# Designing a nanobody against a UPF0102 protein

The target is UPF0102 protein SAMN04515656_102210, from Bacillota: MSKKENKKKGDWGEGQALDILMGKGHCLLAKNYRCKMGEVDLITRLGDTIVFTEVKYRSGLAYGTPGQAVDYRKQRHIVNTALCYIKQKHLFQENVRFDVIELLDSKEGLVANHIENAFLMAF

The starting nanobody is: QVQLVESGGGLVQAEGSLRLSCLVSGDIYNYLMVGWYRQAPGKQREFVARIFVNSEIDYADSVRGRFTISKDNSKKTLYLQMGSLQPEDTAVYYCRLMGLESYWGQGTQVTVSS

Here is the predicted structure of the unmutated complex.
């Protein structure tokens, strides 16, 4: 599969994930936000909460494994990118949440698993 | 569920020092930062200092060089060491945790006399 075809599939997957979030009342703030510390696929607002969502396009038997599939280093990059965004936009009064959306392209169509509050940082 | 309890406030003379503590109790997950804010009479609550979950620290310009924020994770305690205190530092000081919800302490009074 060419790099253009992989990018189109990734963009399509992020579009499906965004549709799911908007159907749940989220408003889009940014797509593919990048800073020196990393990248976050989708940033949305849901009420008083800024939600940082990682989109995973999966196939096969790994479907349904909740946020444990986002390893520690990836979680740290997502958190650090969220800090960049919060600082840049001065969003220090809001709440924050980290989500994962897993997309599985099965023979019966697209299946989505939205894992809210998918990884946690303890004090 | 989650509680933040400040202590260490009081009356101090100008140029004096004071250390505030904030005990964080309960199960806390999904936070991005902890910090101190203050509110002087008739003014809006303002930022003082914060520590992000990645250990990066920010200070308000008005306190940079005079105040030091730190934390002890084993004791679940946030600290604010305040030095070279001036009357304009007089305020109620609040600790805050930013995460899935915003948690605030009830505040501790700091009064700096001339």

Residues are numbered sequentially along each chain, not by an antibody scheme. Every structure and binding effect here is a computational prediction, with no experiment behind it.

The site on the target includes a helix (N80, L83, I86, K87), a loop around F92, a strand (N95 to F98) and the tail (N117 to F123). The nanobody's CDR1 lies along the tail and reaches the helix and strand with L32. CDR2 faces the helix and F92, while CDR3 runs beside the loop and strand.

## Round 1: N54W

The replacement N54W makes computed binding go down sharply. In CDR2, N54 hydrogen-bonds to target N80 and rests against target L83. With tryptophan the complex cannot be modelled reliably, perhaps because a bulky ring suits this spot less than a small amide does.

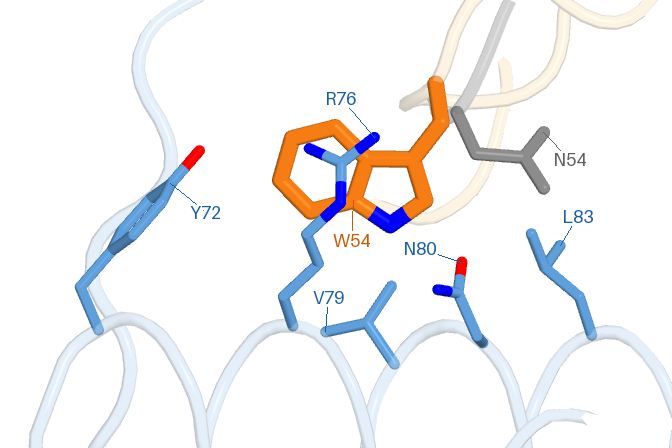
N54W near target N80 and L83, with the old side chain gray, the new one orange and target residues blue. Dashes in these pictures mark polar contacts in a single prediction; some don't hold up in repeat predictions, and the text doesn't count them.

## Round 2: N54H

With N54H, predicted binding is greatly reduced. Again no dependable binding geometry emerges. Histidine can form hydrogen bonds, so polarity alone seems insufficient to reproduce asparagine's fit against target N80.

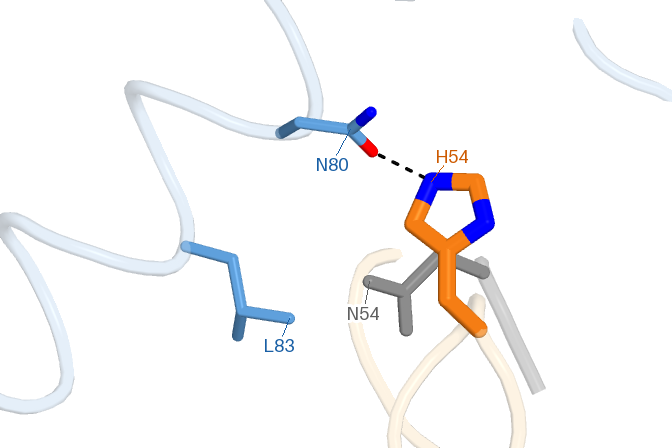
N54H beside target N80 and L83.

## Round 3: F52K and L100R

Together, F52K and L100R are expected to reduce affinity greatly. F52 in CDR2 lies against target L83, K87 and F92, and L100 in CDR3 against target R97 and N117. The variant's placement is uncertain. Each replacement brings a positive charge to a position near one on the target, so either could be responsible.

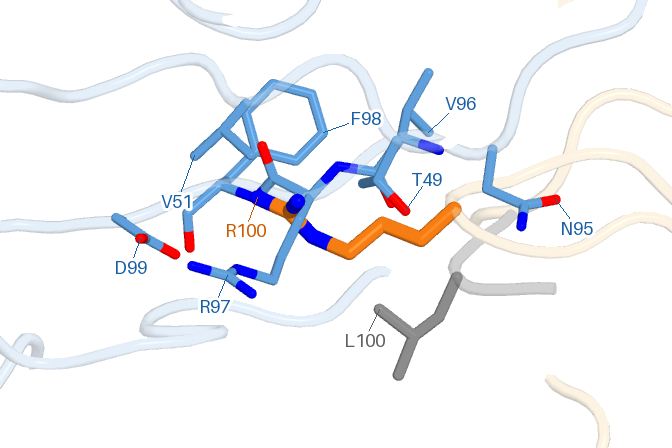
L100R near target V96 and R97, with the variant laid onto the earlier design's pose.

## Round 4: N30Q and N54R

A nanobody carrying N30Q and N54R is far less likely to bind, by the model. N30 in CDR1 hydrogen-bonds to target N117, touches L120 and pairs with the M121 backbone. Both replacements lengthen a hydrogen-bonding side chain, which may spoil its reach, but the resulting complex is too uncertain to show this.

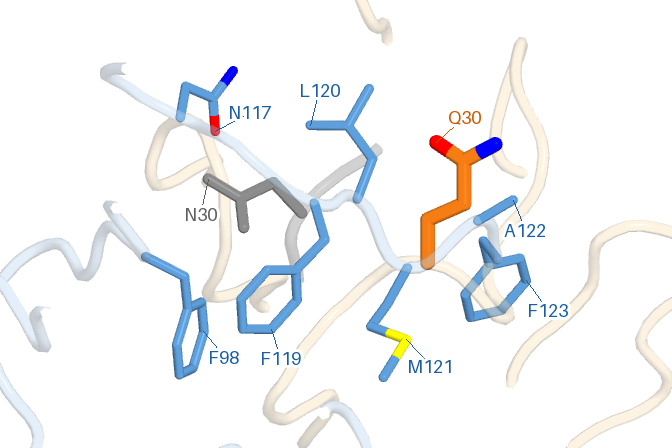
N30Q near target N117, L120 and M121, with the variant laid onto the earlier design's pose.

## Round 5: R96L

Computed binding goes up with R96L. The CDR3 arginine donates a hydrogen bond to the backbone of target F92, whereas leucine only grazes F92 and Q93. The binder's M98 and W104, however, gain contact with target Q93. Removing a long, charged side chain may let this loop settle more comfortably. The variant becomes the running best.

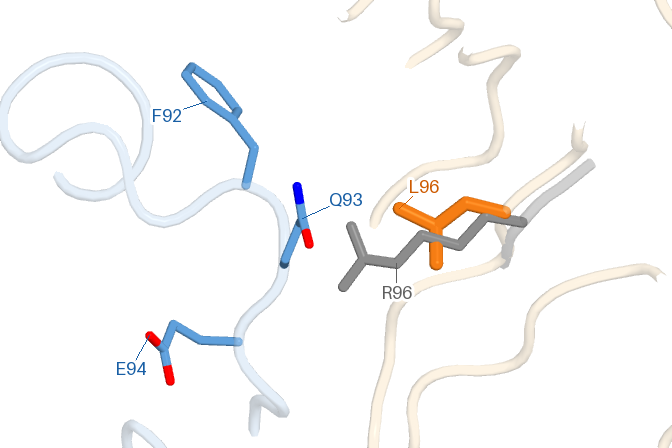
R96L beside target F92, Q93 and E94.

## Round 6: L32F and F52I

Predicted binding falls steeply when L32F is combined with F52I. L32 occupies a hydrophobic patch formed by target L83, I86, V96 and F98, and F52 covers the adjoining surface. The variant has no trustworthy placement. A ring might crowd the first position, or its loss might leave a gap at the second.

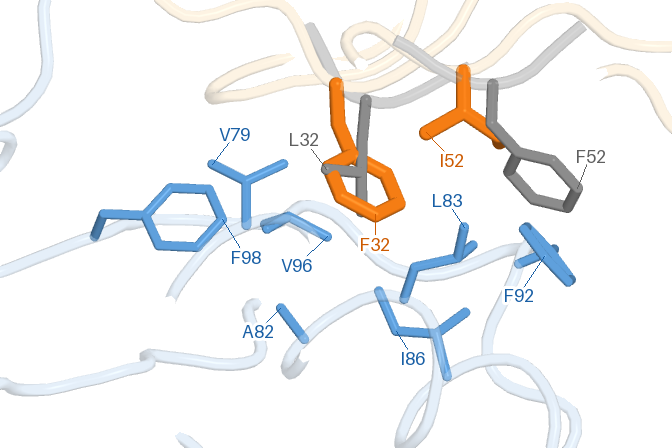
L32F and F52I among target L83, I86, F92, V96 and F98.

## Round 7: L100I

L100I is expected to reduce affinity. Leucine touches target R97; isoleucine instead touches N117 and forms a backbone hydrogen bond with V96. The binder's M98 and W104 both lose target Q93, suggesting that branching close to the backbone here disturbs CDR3.

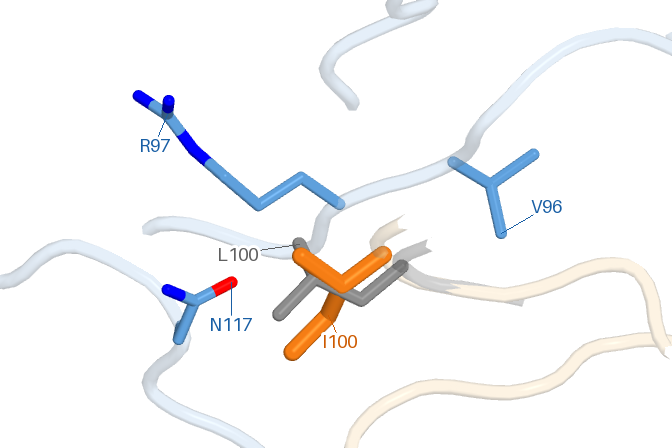
L100I beside target V96, R97 and N117.

## Round 8: L100A

With L100A, predicted binding is essentially unchanged. Alanine gives up target R97 and makes a backbone hydrogen bond to target V96, while the binder's W104 loses target Q93. A large side chain seems dispensable here, but the running best keeps leucine for now.

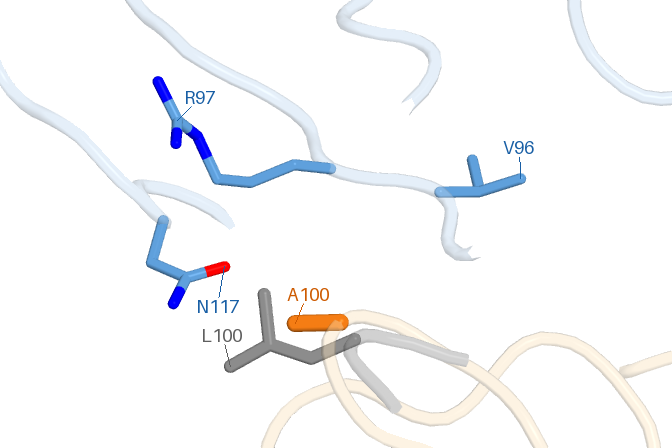
L100A beside target V96, R97 and N117.

## Round 9: Y31F and G99N

The pair Y31F and G99N sends computed binding far down. Y31 in CDR1 lies against target A122 and F123, and G99 in CDR3 bonds to the target V96 backbone. The model cannot place the variant with confidence, and the cost of losing a hydroxyl cannot be separated from that of giving glycine a side chain.

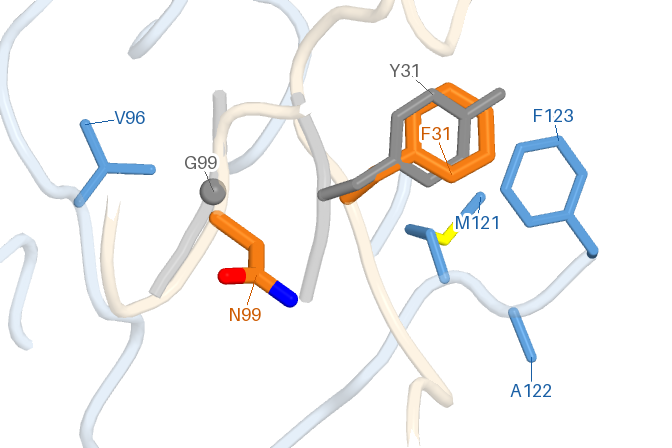
Y31F and G99N with target V96, A122 and F123.

## Round 10: L32I

Predicted binding is improved by L32I. Isoleucine keeps target L83 and F98 but gives up I86 and V96, and the binder's W104 loses target Q93. These losses do not explain the gain, though the differently branched side chain may fit the hydrophobic patch with less strain. I32 joins L96 in the running best.

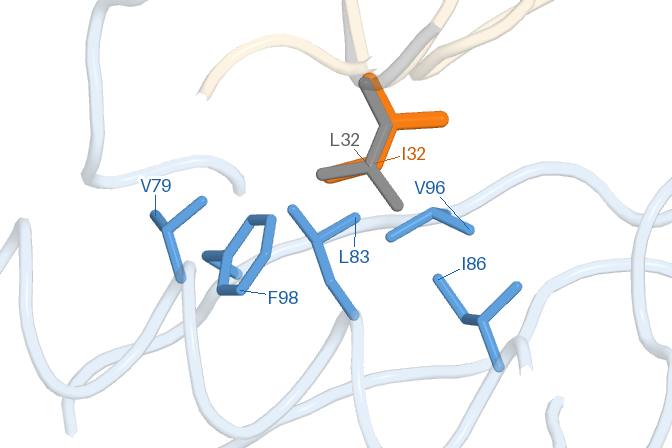
L32I among target L83, I86, V96 and F98.

## Round 11: V53I and N54Q

Combining V53I with N54Q is expected to reduce affinity severely. In CDR2, I53 touches target M121 just as valine does. Q54 loses the hydrogen bond to target N80 and only brushes N80 and L83, while framework K71 loses target F123. The missing bond is a plausible cause, although neither replacement is tested alone.

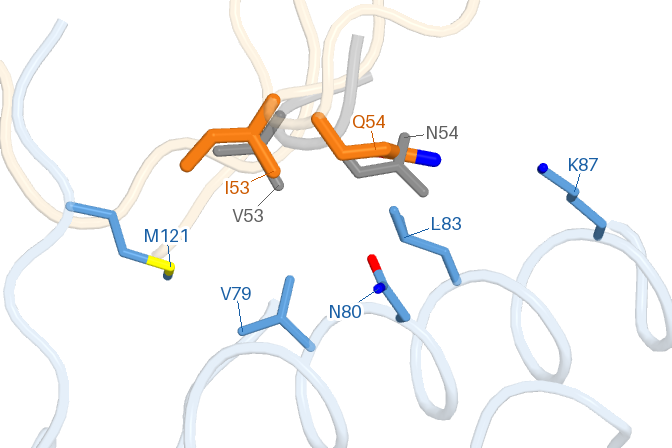
V53I and N54Q near target N80, L83 and M121.

## Round 12: N54Y

N54Y makes the design less likely to bind, by the model. Tyrosine lies against target R76, V79 and N80, but gives up the N80 hydrogen bond and the L83 contact. The binder's M98 also loses target Q93. Reaching more of the helix apparently does not repay the loss of asparagine's fit.

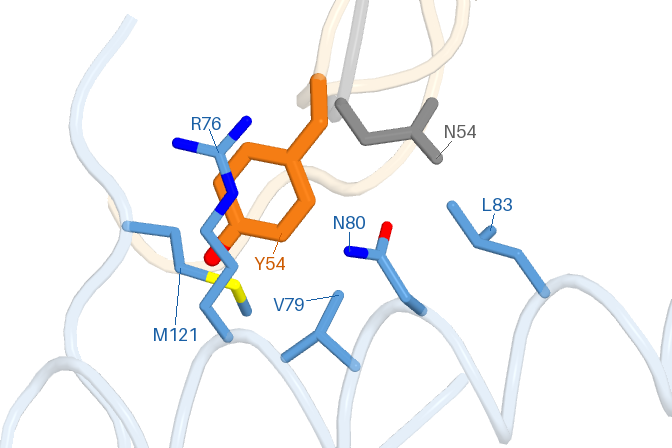
N54Y beside target R76, V79, N80 and L83.

## Round 13: M98I and L100A

M98I and L100A together are expected to enhance affinity. In CDR3, M98 spans target F92, Q93 and E94, whereas I98 touches only Q93. A100 keeps the backbone bond to target V96 but sheds R97 and N117. Elsewhere, the binder's I28 gains a backbone bond to target F123, and framework Y37 reaches target Q93.

A more compact CDR3 may seat the whole nanobody better. L100A alone was neutral in an earlier design, which hints at a role for I98 without isolating it. Both enter the running best.

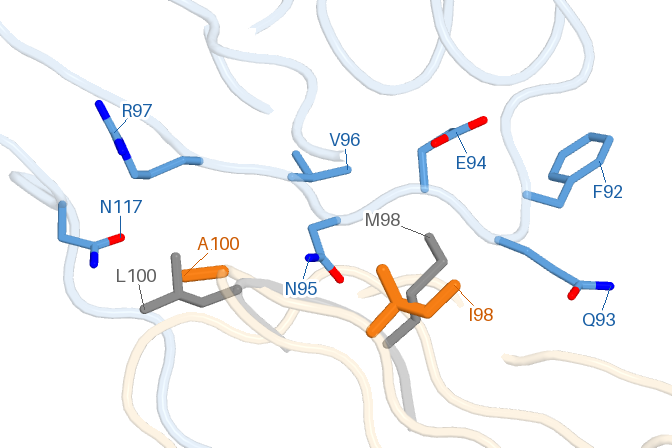
M98I and L100A along target F92 to R97.

## Round 14: I28V and Y29Q

Computed binding holds about steady with I28V and Y29Q, both in CDR1. V28 still touches target F123 but loses its backbone bond there. Q29 keeps the backbone bond to target M121 but loses L120, and the binder's N30 loses its own bond to M121. This edge seems tolerant of some loosening. Neither replacement is kept.

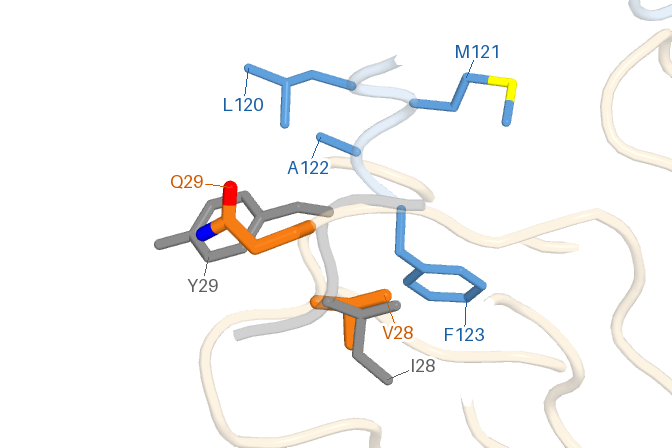
I28V and Y29Q along target L120 to F123.

## Round 15: I32Y

With I32Y, predicted binding is reduced drastically. Isoleucine touches target L83, V96 and F98 in the running best; tyrosine touches I86 and V96 and hydrogen-bonds to the E94 backbone. The nanobody shifts, Y29 and Y31 lose their backbone bonds to target M121, and M33 leaves target F92. The ring is probably too large for the patch.

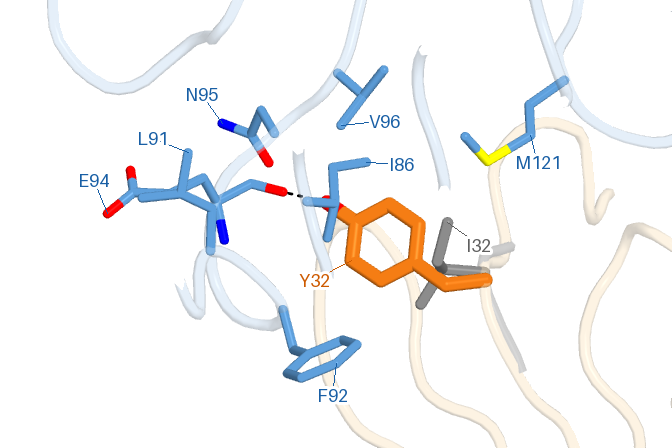
I32Y near target I86, E94 and V96, with the old binder laid onto the new pose.

## Round 16: R50Y

R50Y brings a large drop in computed binding. R50 in CDR2 rests against target F92. Tyrosine preserves that contact and adds a hydrogen bond to the F92 backbone, so the contacts do not account for the drop.

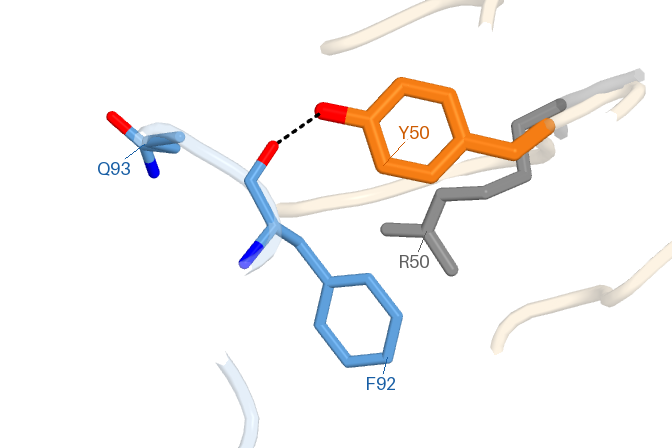
R50Y beside target F92 and Q93.

## Round 17: R50W

R50W leaves the nanobody much less likely to bind, by the model. Tryptophan also touches target F92, while the binder's N30 loses its backbone bond to target M121. Since both rings fare poorly, arginine's flexibility or charge may matter here.

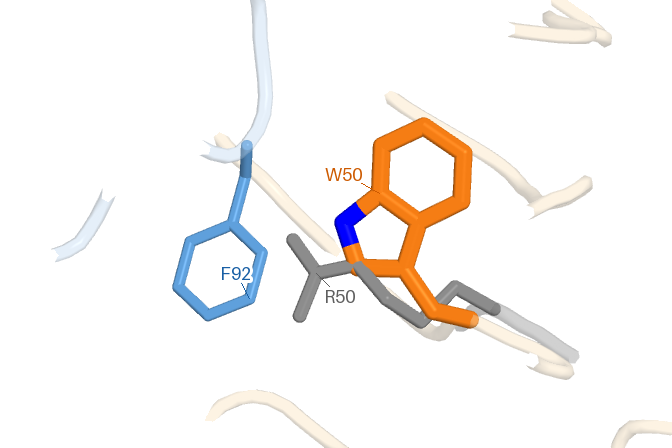
R50W beside target F92.

## Round 18: G99W

Predicted binding is greatly reduced by G99W. Tryptophan retains glycine's backbone bond to target V96, touches F98 and hydrogen-bonds to N117. Yet the binder's I28, Y29 and N30 all lose backbone bonds to the target's tail, although N30 gains other contact with M121. The added bulk seems to pry CDR1 out of position.

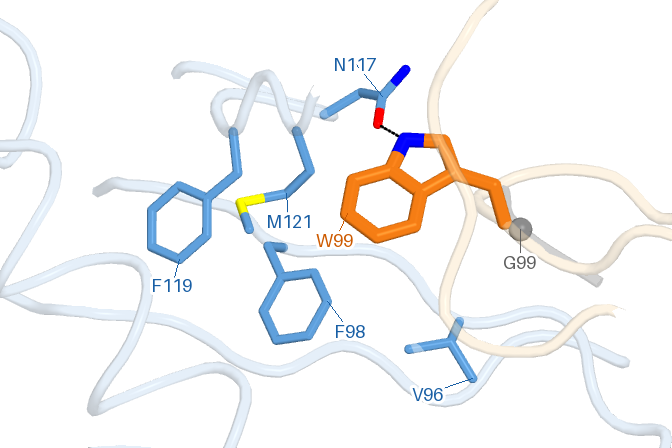
G99W among target V96, F98, N117 and M121.

## Round 19: I98V

I98V leaves predicted binding practically unchanged. Isoleucine rests on target Q93, whereas valine only skims F92, Q93 and E94. Close contact from this side chain appears unnecessary. The running best keeps I98.

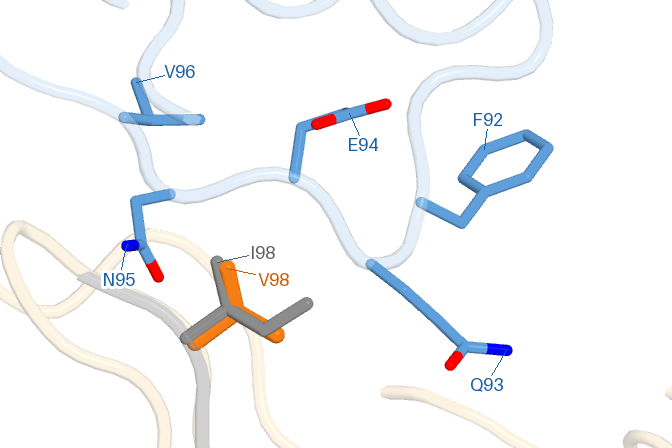
I98V beside target F92, Q93 and E94.

## The final design

The best design overall comes from round 13 and carries L32I, R96L, M98I and L100A. Its interface is modelled with confidence, and its predicted binding is far better than that of the starting nanobody.

Its sequence is: QVQLVESGGGLVQAEGSLRLSCLVSGDIYNYIMVGWYRQAPGKQREFVARIFVNSEIDYADSVRGRFTISKDNSKKTLYLQMGSLQPEDTAVYYCLLIGAESYWGQGTQVTVSS

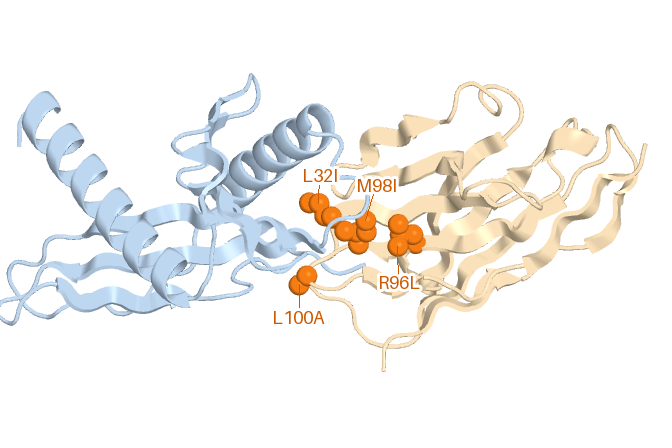
The final complex, with the target pale blue, the binder pale orange and side chains that differ from the start as orange spheres.

## What this target wants from a binder

The predictions favor a binder that pairs its backbone with the target's: residues 28 to 31 with target M121 and F123, and G99 and A100 with target V96. Target F123 is also surrounded by nonpolar groups, including the binder's V24, I28, Y31 and V34.

The patch at target L83, V96 and F98 favors an aliphatic side chain at binder position 32, with isoleucine ahead of leucine. Against the helix, the favored design keeps N54 bonded to target N80; every variant that replaces it fares worse. It also keeps F52 against target L83 and F92, and a salt bridge from E56 to target K87, though neither is tested alone. Beside target F92, position 50 favors arginine.

In CDR3, the predictions favor modest, uncharged side chains: leucine at 96, isoleucine or valine at 98, glycine at 99 and alanine at 100. They argue against isoleucine at 100 and against large rings at 32, 50, 54 and 99, even where a ring adds contacts or hydrogen bonds of its own.